# Nanobody design against a DUF1902 domain-containing protein

Target, a DUF1902 domain-containing protein from Caldithrix sp. RBG_13_44_9 (possibly a single domain of it): MRTLDKIVFRGYAKKEEDIWVAICIDLNIAAQGNGVKEAMDTCSEMISEYIEFVCKQYPDQLGKYIPRPAPKEFIEEYNQMMKLIIGKEESKKIPSKLWSYESENLALCGA

Starting nanobody (numbered sequentially, not by an antibody scheme): QVQLVESGGGLVQPGRSLRLSCAASGYTFSYASMAWYRQAPGKQRELVASIFTNGLTSYADSVKGRFTISRDNGKNTVYLQMNSLKPEDTAVYYCNVRYYDYWGQGTQVTVSS

Folding the sequences together gives this model.
């Protein structure tokens, strides 16, 4: 019997000068775009490719590559954004958005 | 604006090594997945090596074990260490920001006795 569970990879997007950057803190994968949607969509494509690559090349070592956390500074930035959202405050200094990528089942490599 | 400048190419004998560099201009380098491609005369451009933002690397079968891609985010630079060079490695090597159409001008590598 097959049970479908979701695996969630957390991230955020922020504007840096004239571009948007989306960062997945659970895989340390990032992308840029001219807008928040482009940055997040490209980051999602990178995450999908990364998962497929790890599954194909390192099926016996998944825990070594997933998760693969971002440096502390990015995790702290994510946590600060989460605190502002929970307190119903918005950052007025830097446009930003929380975001996540969901896998549709726990068997990342099994389908 | 992203600008990519490759260097380190040249003429070398088979079995020798070269180290290619790609200097990127732009504060977004840390957020980029980078790749090296090559194109020999009369052939299609092929992916040689890539590196994710998280440091995981991937290689074409023809270069596995001989080539190493690496990055230095502090210097906005990606490298390709090419060991045990063969005449078949002769090509123009290009640096690329993956998922984007940002390319350098290329650097020629010629492996000949």
């Amino acid at each position: 019997m097959r049970t479908l569970d979701k695996i969630v990879f957390r991230g955020y997007a922020k504007k840096e000068e004239d571009i948007w950057v989306a960062i997945c803190i659970d895989l340390n994968i990032a992308a840029q775009g001219n807008g928040v949607k482009e940055a997040m969509d490209t980051c999602s494509e990178m995450i999908s490719e990364y998962i497929e690559f790890v599954c194909k090349q390192y099926p016996d070592q998944l825990g070594k590559y997933i998760p693969r956390p971002a440096p502390k500074e990015f995790i702290e930035e994510y946590n600060q954004m989460m605190k502002l959202i929970i307190g119903k405050e918005e950052s007025k200094k830097i446009p930003s958005k929380l975001w996540s990528y969901e896998s549709e089942n726990l068997a990342l490599c099994g389908a | 604006q992203v600008q990519l400048v490759e260097s380190g190419g040249g003429l070398v004998q088979p079995g020798r090594s070269l180290r290619l560099s790609c200097a990127a201009s732009g504060y977004t380098f840390s957020y980029a997945s980078m790749a090296w491609y090559r194109q020999a005369p009369g052939k299609q451009r092929e992916l040689v090596a890539s590196i994710f933002t998280n440091g995981l690397t991937s290689y074409a079968d023809s270069v596995k074990g001989r080539f190493t891609i690496s990055r230095d985010n502090g210097k906005n630079t990606v490298y390709l260490q090419m060991n045990s060079l063969k005449p078949e490695d002769t090509a123009v090597y290009y640096c690329n920001v993956r998922y984007y159409d940002y390319w350098g001008q290329g650097t020629q590598v010629t492996v000949s006795s």

All structures and effects on binding described here were predicted by computation, and none was measured.

## 1. A32->G

The first trial removed the methyl group of binder A32, a CDR1 residue with no consistent target contact. Relative to the running best, at this point the starting design, A32->G seemed to leave predicted complex formation unaffected.

Glycine made no consistent contact either, although neighboring Y31 stopped resting against target E16. The methyl group apparently contributed little, and the mutation was not kept.

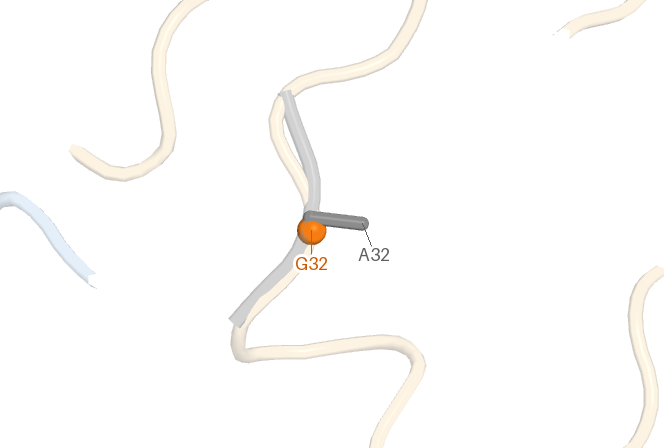
Close-up of A32->G, with the old side chain in gray and the new one in orange; target residues, blue in these views, are too distant to be drawn here. Here and below, any dashes link polar atoms that lie close in one sampled model; only those that persist from model to model count as bonds in the text.

## 2. Y99->F

Binder Y99, in CDR3, lay against target T42, E45 and M46 and hydrogen-bonded to E49, all in a helix. With Y99->F introduced, binding was predicted to weaken.

Phenylalanine still covered this patch but could not form the hydrogen bond. Leaving the carboxylate of target E49 beside a ring with no hydroxyl probably accounted for the loss. Tyrosine stayed.

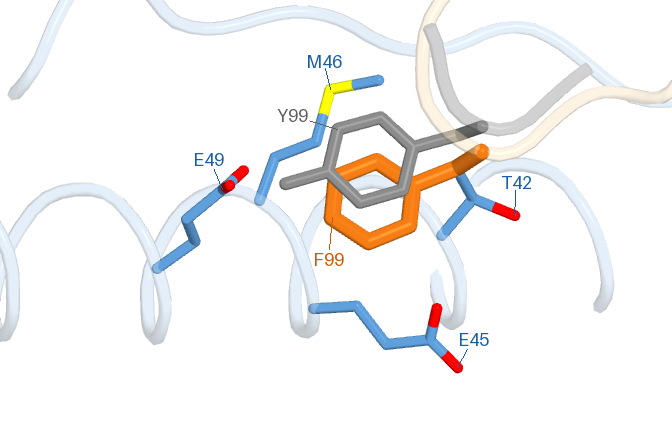
Y99->F with target T42, E45, M46 and E49.

## 3. T57->R

Binder T57, in CDR2, only grazed target F53. The T57->R variant's predicted binding was on par with that of the running best.

Arginine also just brushed F53 and found no partner for its charge. This side chain probably points mostly away from the target, and the mutation was not adopted.

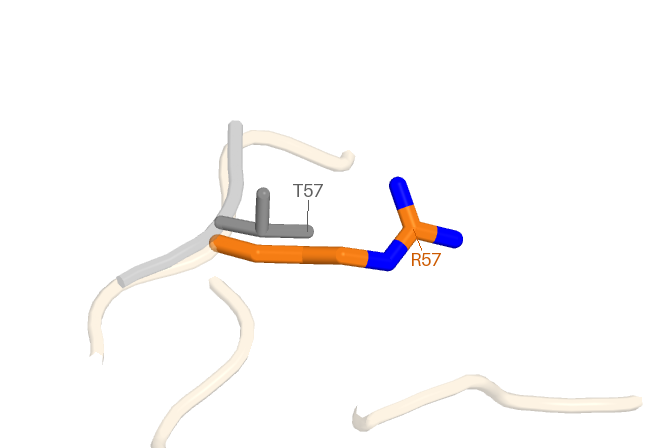
T57->R, with no target residue near enough to be drawn.

## 4. L56->W

Binder L56, in CDR2, nestled against the aromatic target residues Y50, F53 and Y65. In summary, L56->W was a large predicted setback.

The variant could not be placed reliably on the target, so its contacts were unknown. Leucine likely fits a space among these rings that is too tight for an indole, however hydrophobic. Leucine was retained.

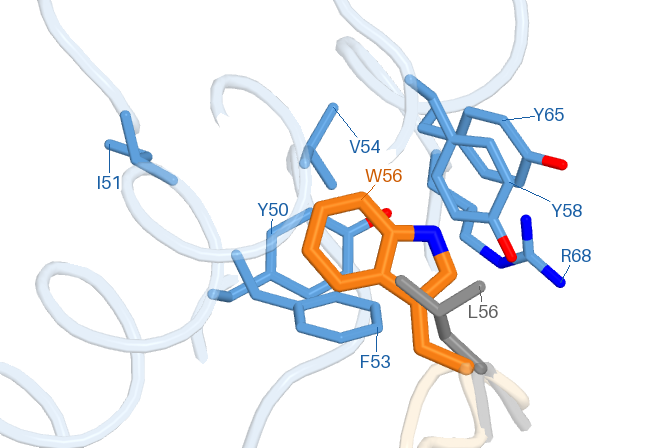
L56->W laid onto the earlier design's pose, with target residues including Y50, F53, V54, Y58 and Y65.

## 5. N54->G

Binder N54, in CDR2, hydrogen-bonded to the backbone of target L27 and sat against N28, Y50 and R68. Its own backbone bonded to R68 and to the backbone of N28. N54->G was likely a major setback for predicted binding.

No dependable binding pose emerged. Glycine can still make backbone hydrogen bonds, so the result suggested that the asparagine side chain anchors the loop through its amide and close fit. The mutation was discarded.

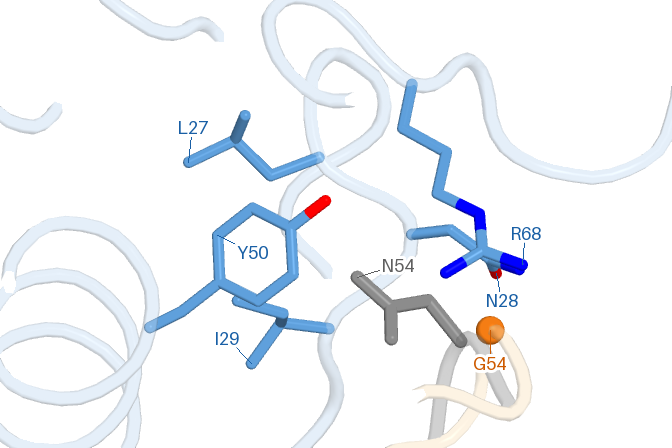
N54->G with target L27, N28, I29, Y50 and R68.

## 6. T28->I

Binder T28, in CDR1, touched target I19 and Q32 and hydrogen-bonded to Q32. Relative to the running best, T28->I seemed to favor complex formation in the prediction.

Isoleucine leaned on target E16 and I19 and bonded to Q32 through its backbone. Elsewhere, new hydrogen bonds joined the binder's Y31 backbone to target Q32, binder K64 to target Q57, and binder Y99 to the backbone of target E45. A larger nonpolar side chain plausibly suited target I19, while the backbone took over the polar role. This variant became the running best.

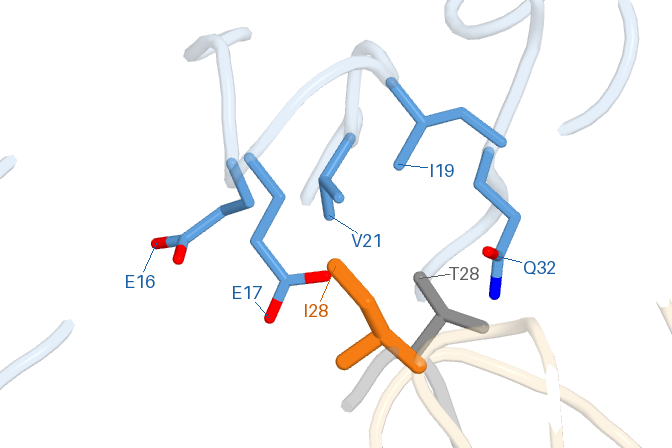
T28->I with target E16, E17, I19, V21 and Q32.

## 7. S58->N

Binder S58, in CDR2, rested on target F53. Once S58->N was introduced, binding was predicted to improve.

Asparagine rested on the same ring and gained no new partner, so the contacts did not explain the improvement. The mutation was carried forward alongside T28->I.

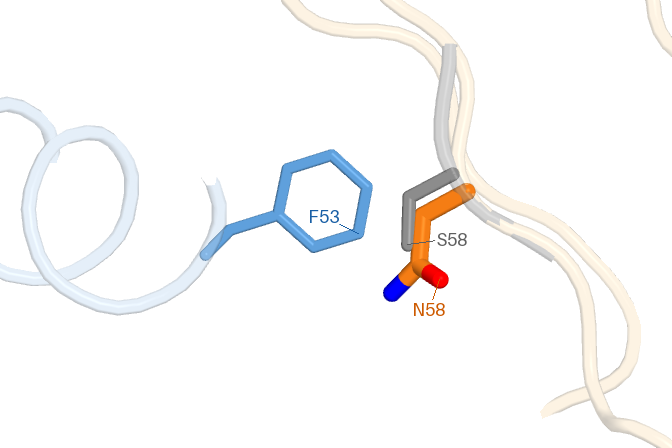
S58->N with target F53.

## 8. S33->L

Binder S33, in CDR1, made only glancing contact with target M46. Predicted binding of the S33->L variant was far weaker than that of the running best.

Leucine did press against M46, but binder Y31 lost its contact with target E16 and its backbone hydrogen bond to Q32. The added bulk may have pushed CDR1 out of position, costing more than the hydrophobic contact returned. Serine stayed.

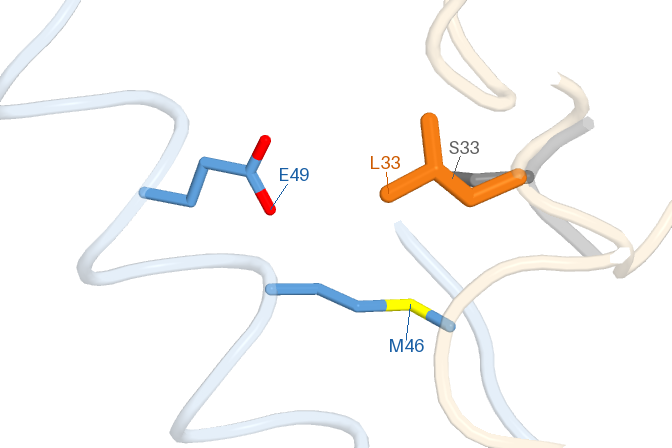
S33->L with target M46 and E49.

## 9. F29->L + A32->G + Y99->S + Y100->T

In the binder's CDR1, F29 had no regular target contact and A32 skimmed target Q32. In CDR3, Y99 spanned target T42, E45, M46 and E49, hydrogen-bonding to E49 and the E45 backbone. Binder Y100 lay on target Q32 and T42 and bonded to the Q32 backbone. Taken together, these mutations were a predicted improvement.

Binder L29 stayed clear of the target, G32 lightly touched target A30 and Q32, and T100 only brushed T42. Binder S99 kept contact with target E45 and the hydrogen bond to E49, consistent with the hydroxyl mattering more than the ring in trial 2. Meanwhile, binder S33 and F52 settled against target M46, and F52 also reached I29.

Smaller side chains may have let the binder seat more closely, but no single mutation could be credited, and A32->G alone had been neutral on the starting design. All four entered the running best.

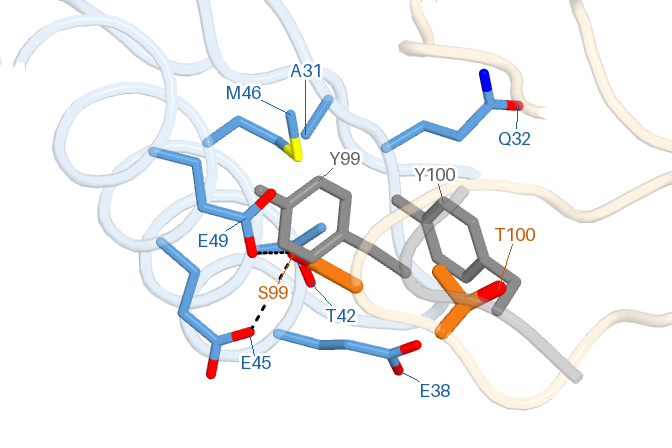
Y99->S + Y100->T with target residues including Q32, T42, E45, M46 and E49.

## 10. Y27->I + Y31->R + N58->S + R98->N

Binder Y27 touched target Q32, while Y31 lay against V21, A30 and F74 and bonded to Q32 through its backbone. Binder N58 rested on target F53, and R98, in CDR3, contacted M46 and formed a salt bridge with E49. The combination was likely a setback for predicted binding.

Binder I27, R31 and S58 kept their predecessors' contacts, R31 added a salt bridge to target E16, and I28 regained contact with E16. Binder N98, however, left M46 and E49 for target A31 and T42. Binder S33 and F52 also lost M46, and the N54 backbone lost its bond to target R68.

Poorer coverage of M46 and E49 may have contributed, as may reversing trial 7, but the causes could not be separated. None of these mutations was kept.

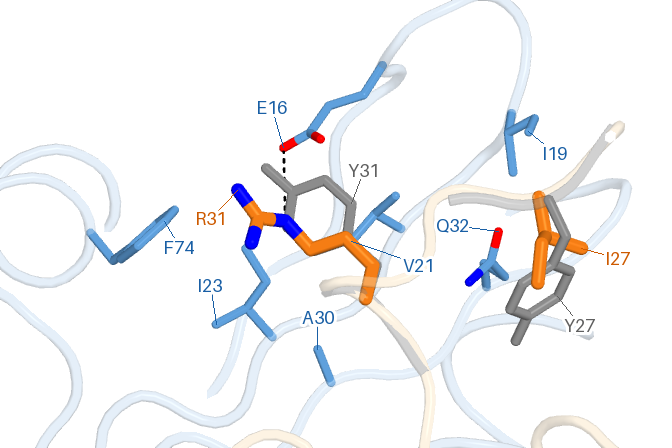
Y31->R + Y27->I with target residues including E16, V21, A30, Q32 and F74.

## 11. S33->L

This mutation was tried again now that binder S33 sat directly against target M46. Relative to the running best, S33->L seemed to disfavor predicted complex formation.

Leucine reached target M46 and E49, but binder F52 and R98 lost M46, and S99 lost E45. As in trial 8, the larger side chain appeared to make its contacts at the expense of its neighbors. Serine was retained.

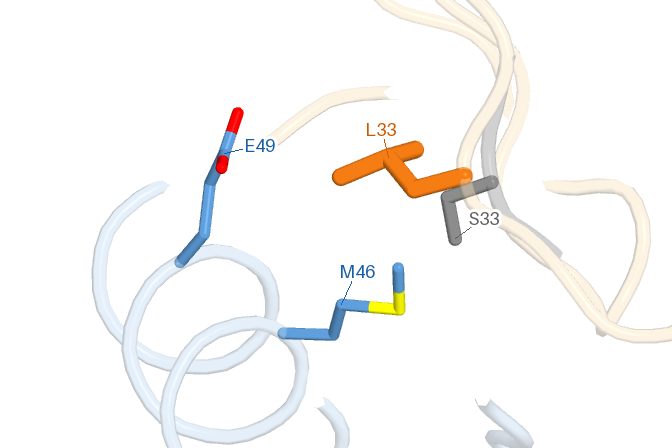
S33->L with target M46 and E49.

## 12. G32->A + F52->E + N54->K + Y102->I

Binder G32 lightly touched target A30 and Q32, and Y102, in CDR3, grazed N34 and E38. In CDR2, F52 was surrounded by target I29, M46, E49, Y50 and F53, while N54 held its hydrogen bonds to L27, N28 and R68. With these mutations introduced, binding was predicted to weaken sharply.

The variant had no trustworthy pose. F52->E would put a negative charge in a largely nonpolar site beside target E49, and N54->K would put a long, positive side chain near target R68. Either could be damaging, but neither was tested alone. The set was dropped.

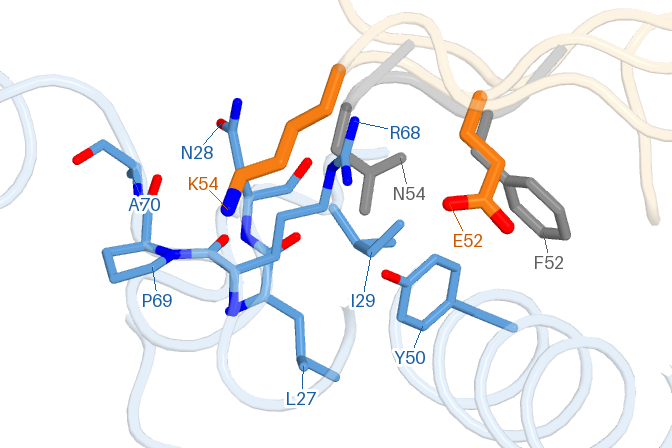
N54->K + F52->E laid onto the earlier design's pose, with target residues including L27, N28, I29, Y50 and R68.

## 13. T53->I + L56->Y + T57->V + N58->L

All of these mutations fell in CDR2. Binder T53 hydrogen-bonded to the backbones of target N28 and A30 and touched I29 and A30. Binder L56 sat among target Y50, F53, Y58 and Y65, while T57 skimmed F53 and N58 rested on it. This variant's predicted binding was much weaker than that of the running best.

Its placement on the target was too uncertain to assign contacts. Isoleucine lacks the hydroxyl with which threonine can bond to a strand, and tyrosine at binder position 56 may have been too bulky, as tryptophan seemed to be. The individual effects remained unresolved, and nothing was carried forward.

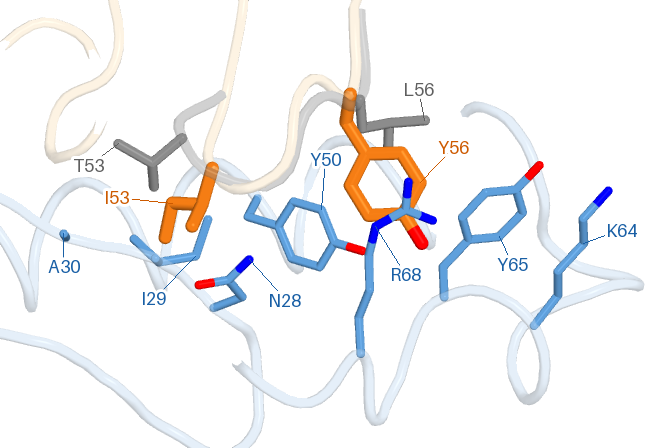
T53->I + L56->Y laid onto the earlier design's pose, with target residues including N28, I29, A30, Y50 and Y65.

## 14. R98->Y

Binder R98 lay against target M46 and formed a salt bridge with E49. In summary, R98->Y was predicted to be a neutral change.

Tyrosine kept the M46 contact and hydrogen-bonded to E49, suggesting that a long hydrogen-bond donor can serve here without a charge. Binder I28 lost contact with target I19, T53 stopped packing against A30, and the N54 backbone lost its bond to R68, with no evident net cost. The running best kept arginine.

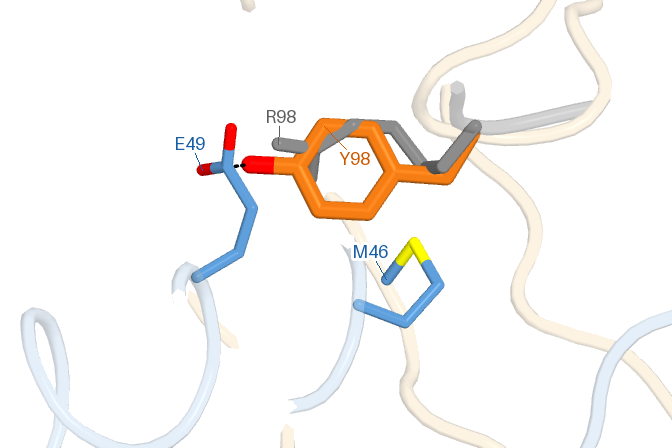
R98->Y with target M46 and E49.

## 15. N54->D

Binder N54 still hydrogen-bonded to target L27, N28 and R68 and lay against Y50. N54->D, which changed its amide to a similarly sized carboxylate, was likely a large setback for predicted binding.

Aspartate touched target N28 and formed a salt bridge with R68, but the original hydrogen bonds disappeared. Binder F52 lost target I29 and L56 lost Y50 and Y58, although Y102 gained a hydrogen bond to target E38. A carboxylate cannot donate a hydrogen bond to a backbone carbonyl, so this result, like N54->G, pointed to a need for the amide. Asparagine stayed.

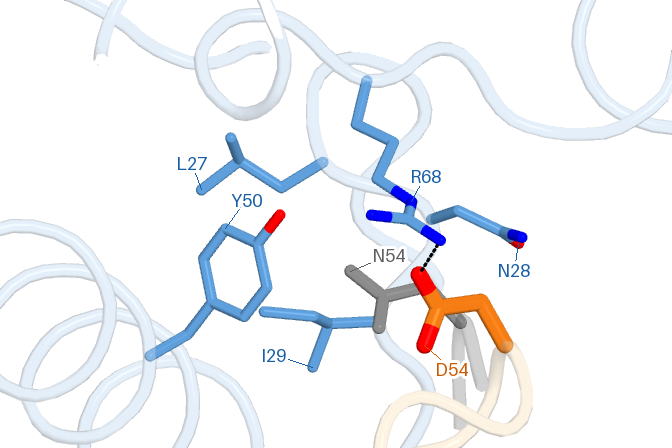
N54->D with target L27, N28, I29, Y50 and R68.

## 16. T53->K

Binder T53 sat against target I29 and A30 and hydrogen-bonded to the N28 and A30 backbones. Relative to the running best, T53->K seemed to disfavor complex formation in the prediction.

Lysine touched target N28, I29 and A30 and hydrogen-bonded to N28, but the bonds to the strand's backbone were gone. Binder F52 also lost target E49 and F53, and S99 lost E45. Threonine's short reach and hydroxyl probably hold CDR2 closer to the strand than lysine can. The mutation was not kept.

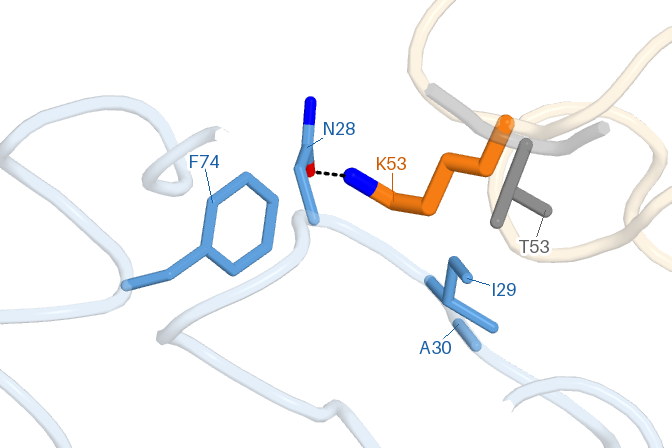
T53->K with target N28, I29, A30 and F74.

## Best design and what the target favors

The best design came from trial 9 and carried T28->I + F29->L + A32->G + S58->N + Y99->S + Y100->T. It was predicted to bind far better than the starting nanobody, with a confidently modelled interface.

Final nanobody: QVQLVESGGGLVQPGRSLRLSCAASGYILSYGSMAWYRQAPGKQRELVASIFTNGLTNYADSVKGRFTISRDNGKNTVYLQMNSLKPEDTAVYYCNVRSTDYWGQGTQVTVSS

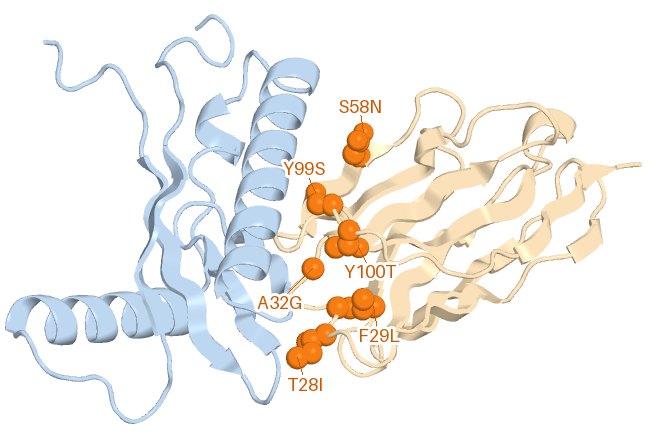
The whole final complex, with the target in pale blue, the binder in pale orange and the side chains that differ from the start as orange spheres.

The predictions favored a closely fitted CDR2 at the heart of the interface. Binder position 54 needed the amide of asparagine beside target L27 and N28, and position 53 did best with threonine bonding to the N28 and A30 backbones. Leucine at 56 suited the target's aromatic cluster of Y50, F53, Y58 and Y65. Binder F52 filled the largely nonpolar site between target I29, M46, Y50 and F53, though it was never varied alone. Asparagine was preferred to serine at 58, while 57 tolerated arginine.

In CDR1, the predictions favored isoleucine at 28 against target I19 and a small residue at 33 beside M46, with binder Y31 covering target V21, A30 and F74. In CDR3, they favored hydrogen-bond donors facing target E49: arginine or tyrosine at 98, and a hydroxyl-bearing side chain at 99.

The changes to avoid, by the same predictions, were extra bulk at binder positions 33 and 56, loss of the hydroxyl at 99, and replacement of the short polar side chains at 53 and 54, even when the replacement offered a new salt bridge or hydrogen bond.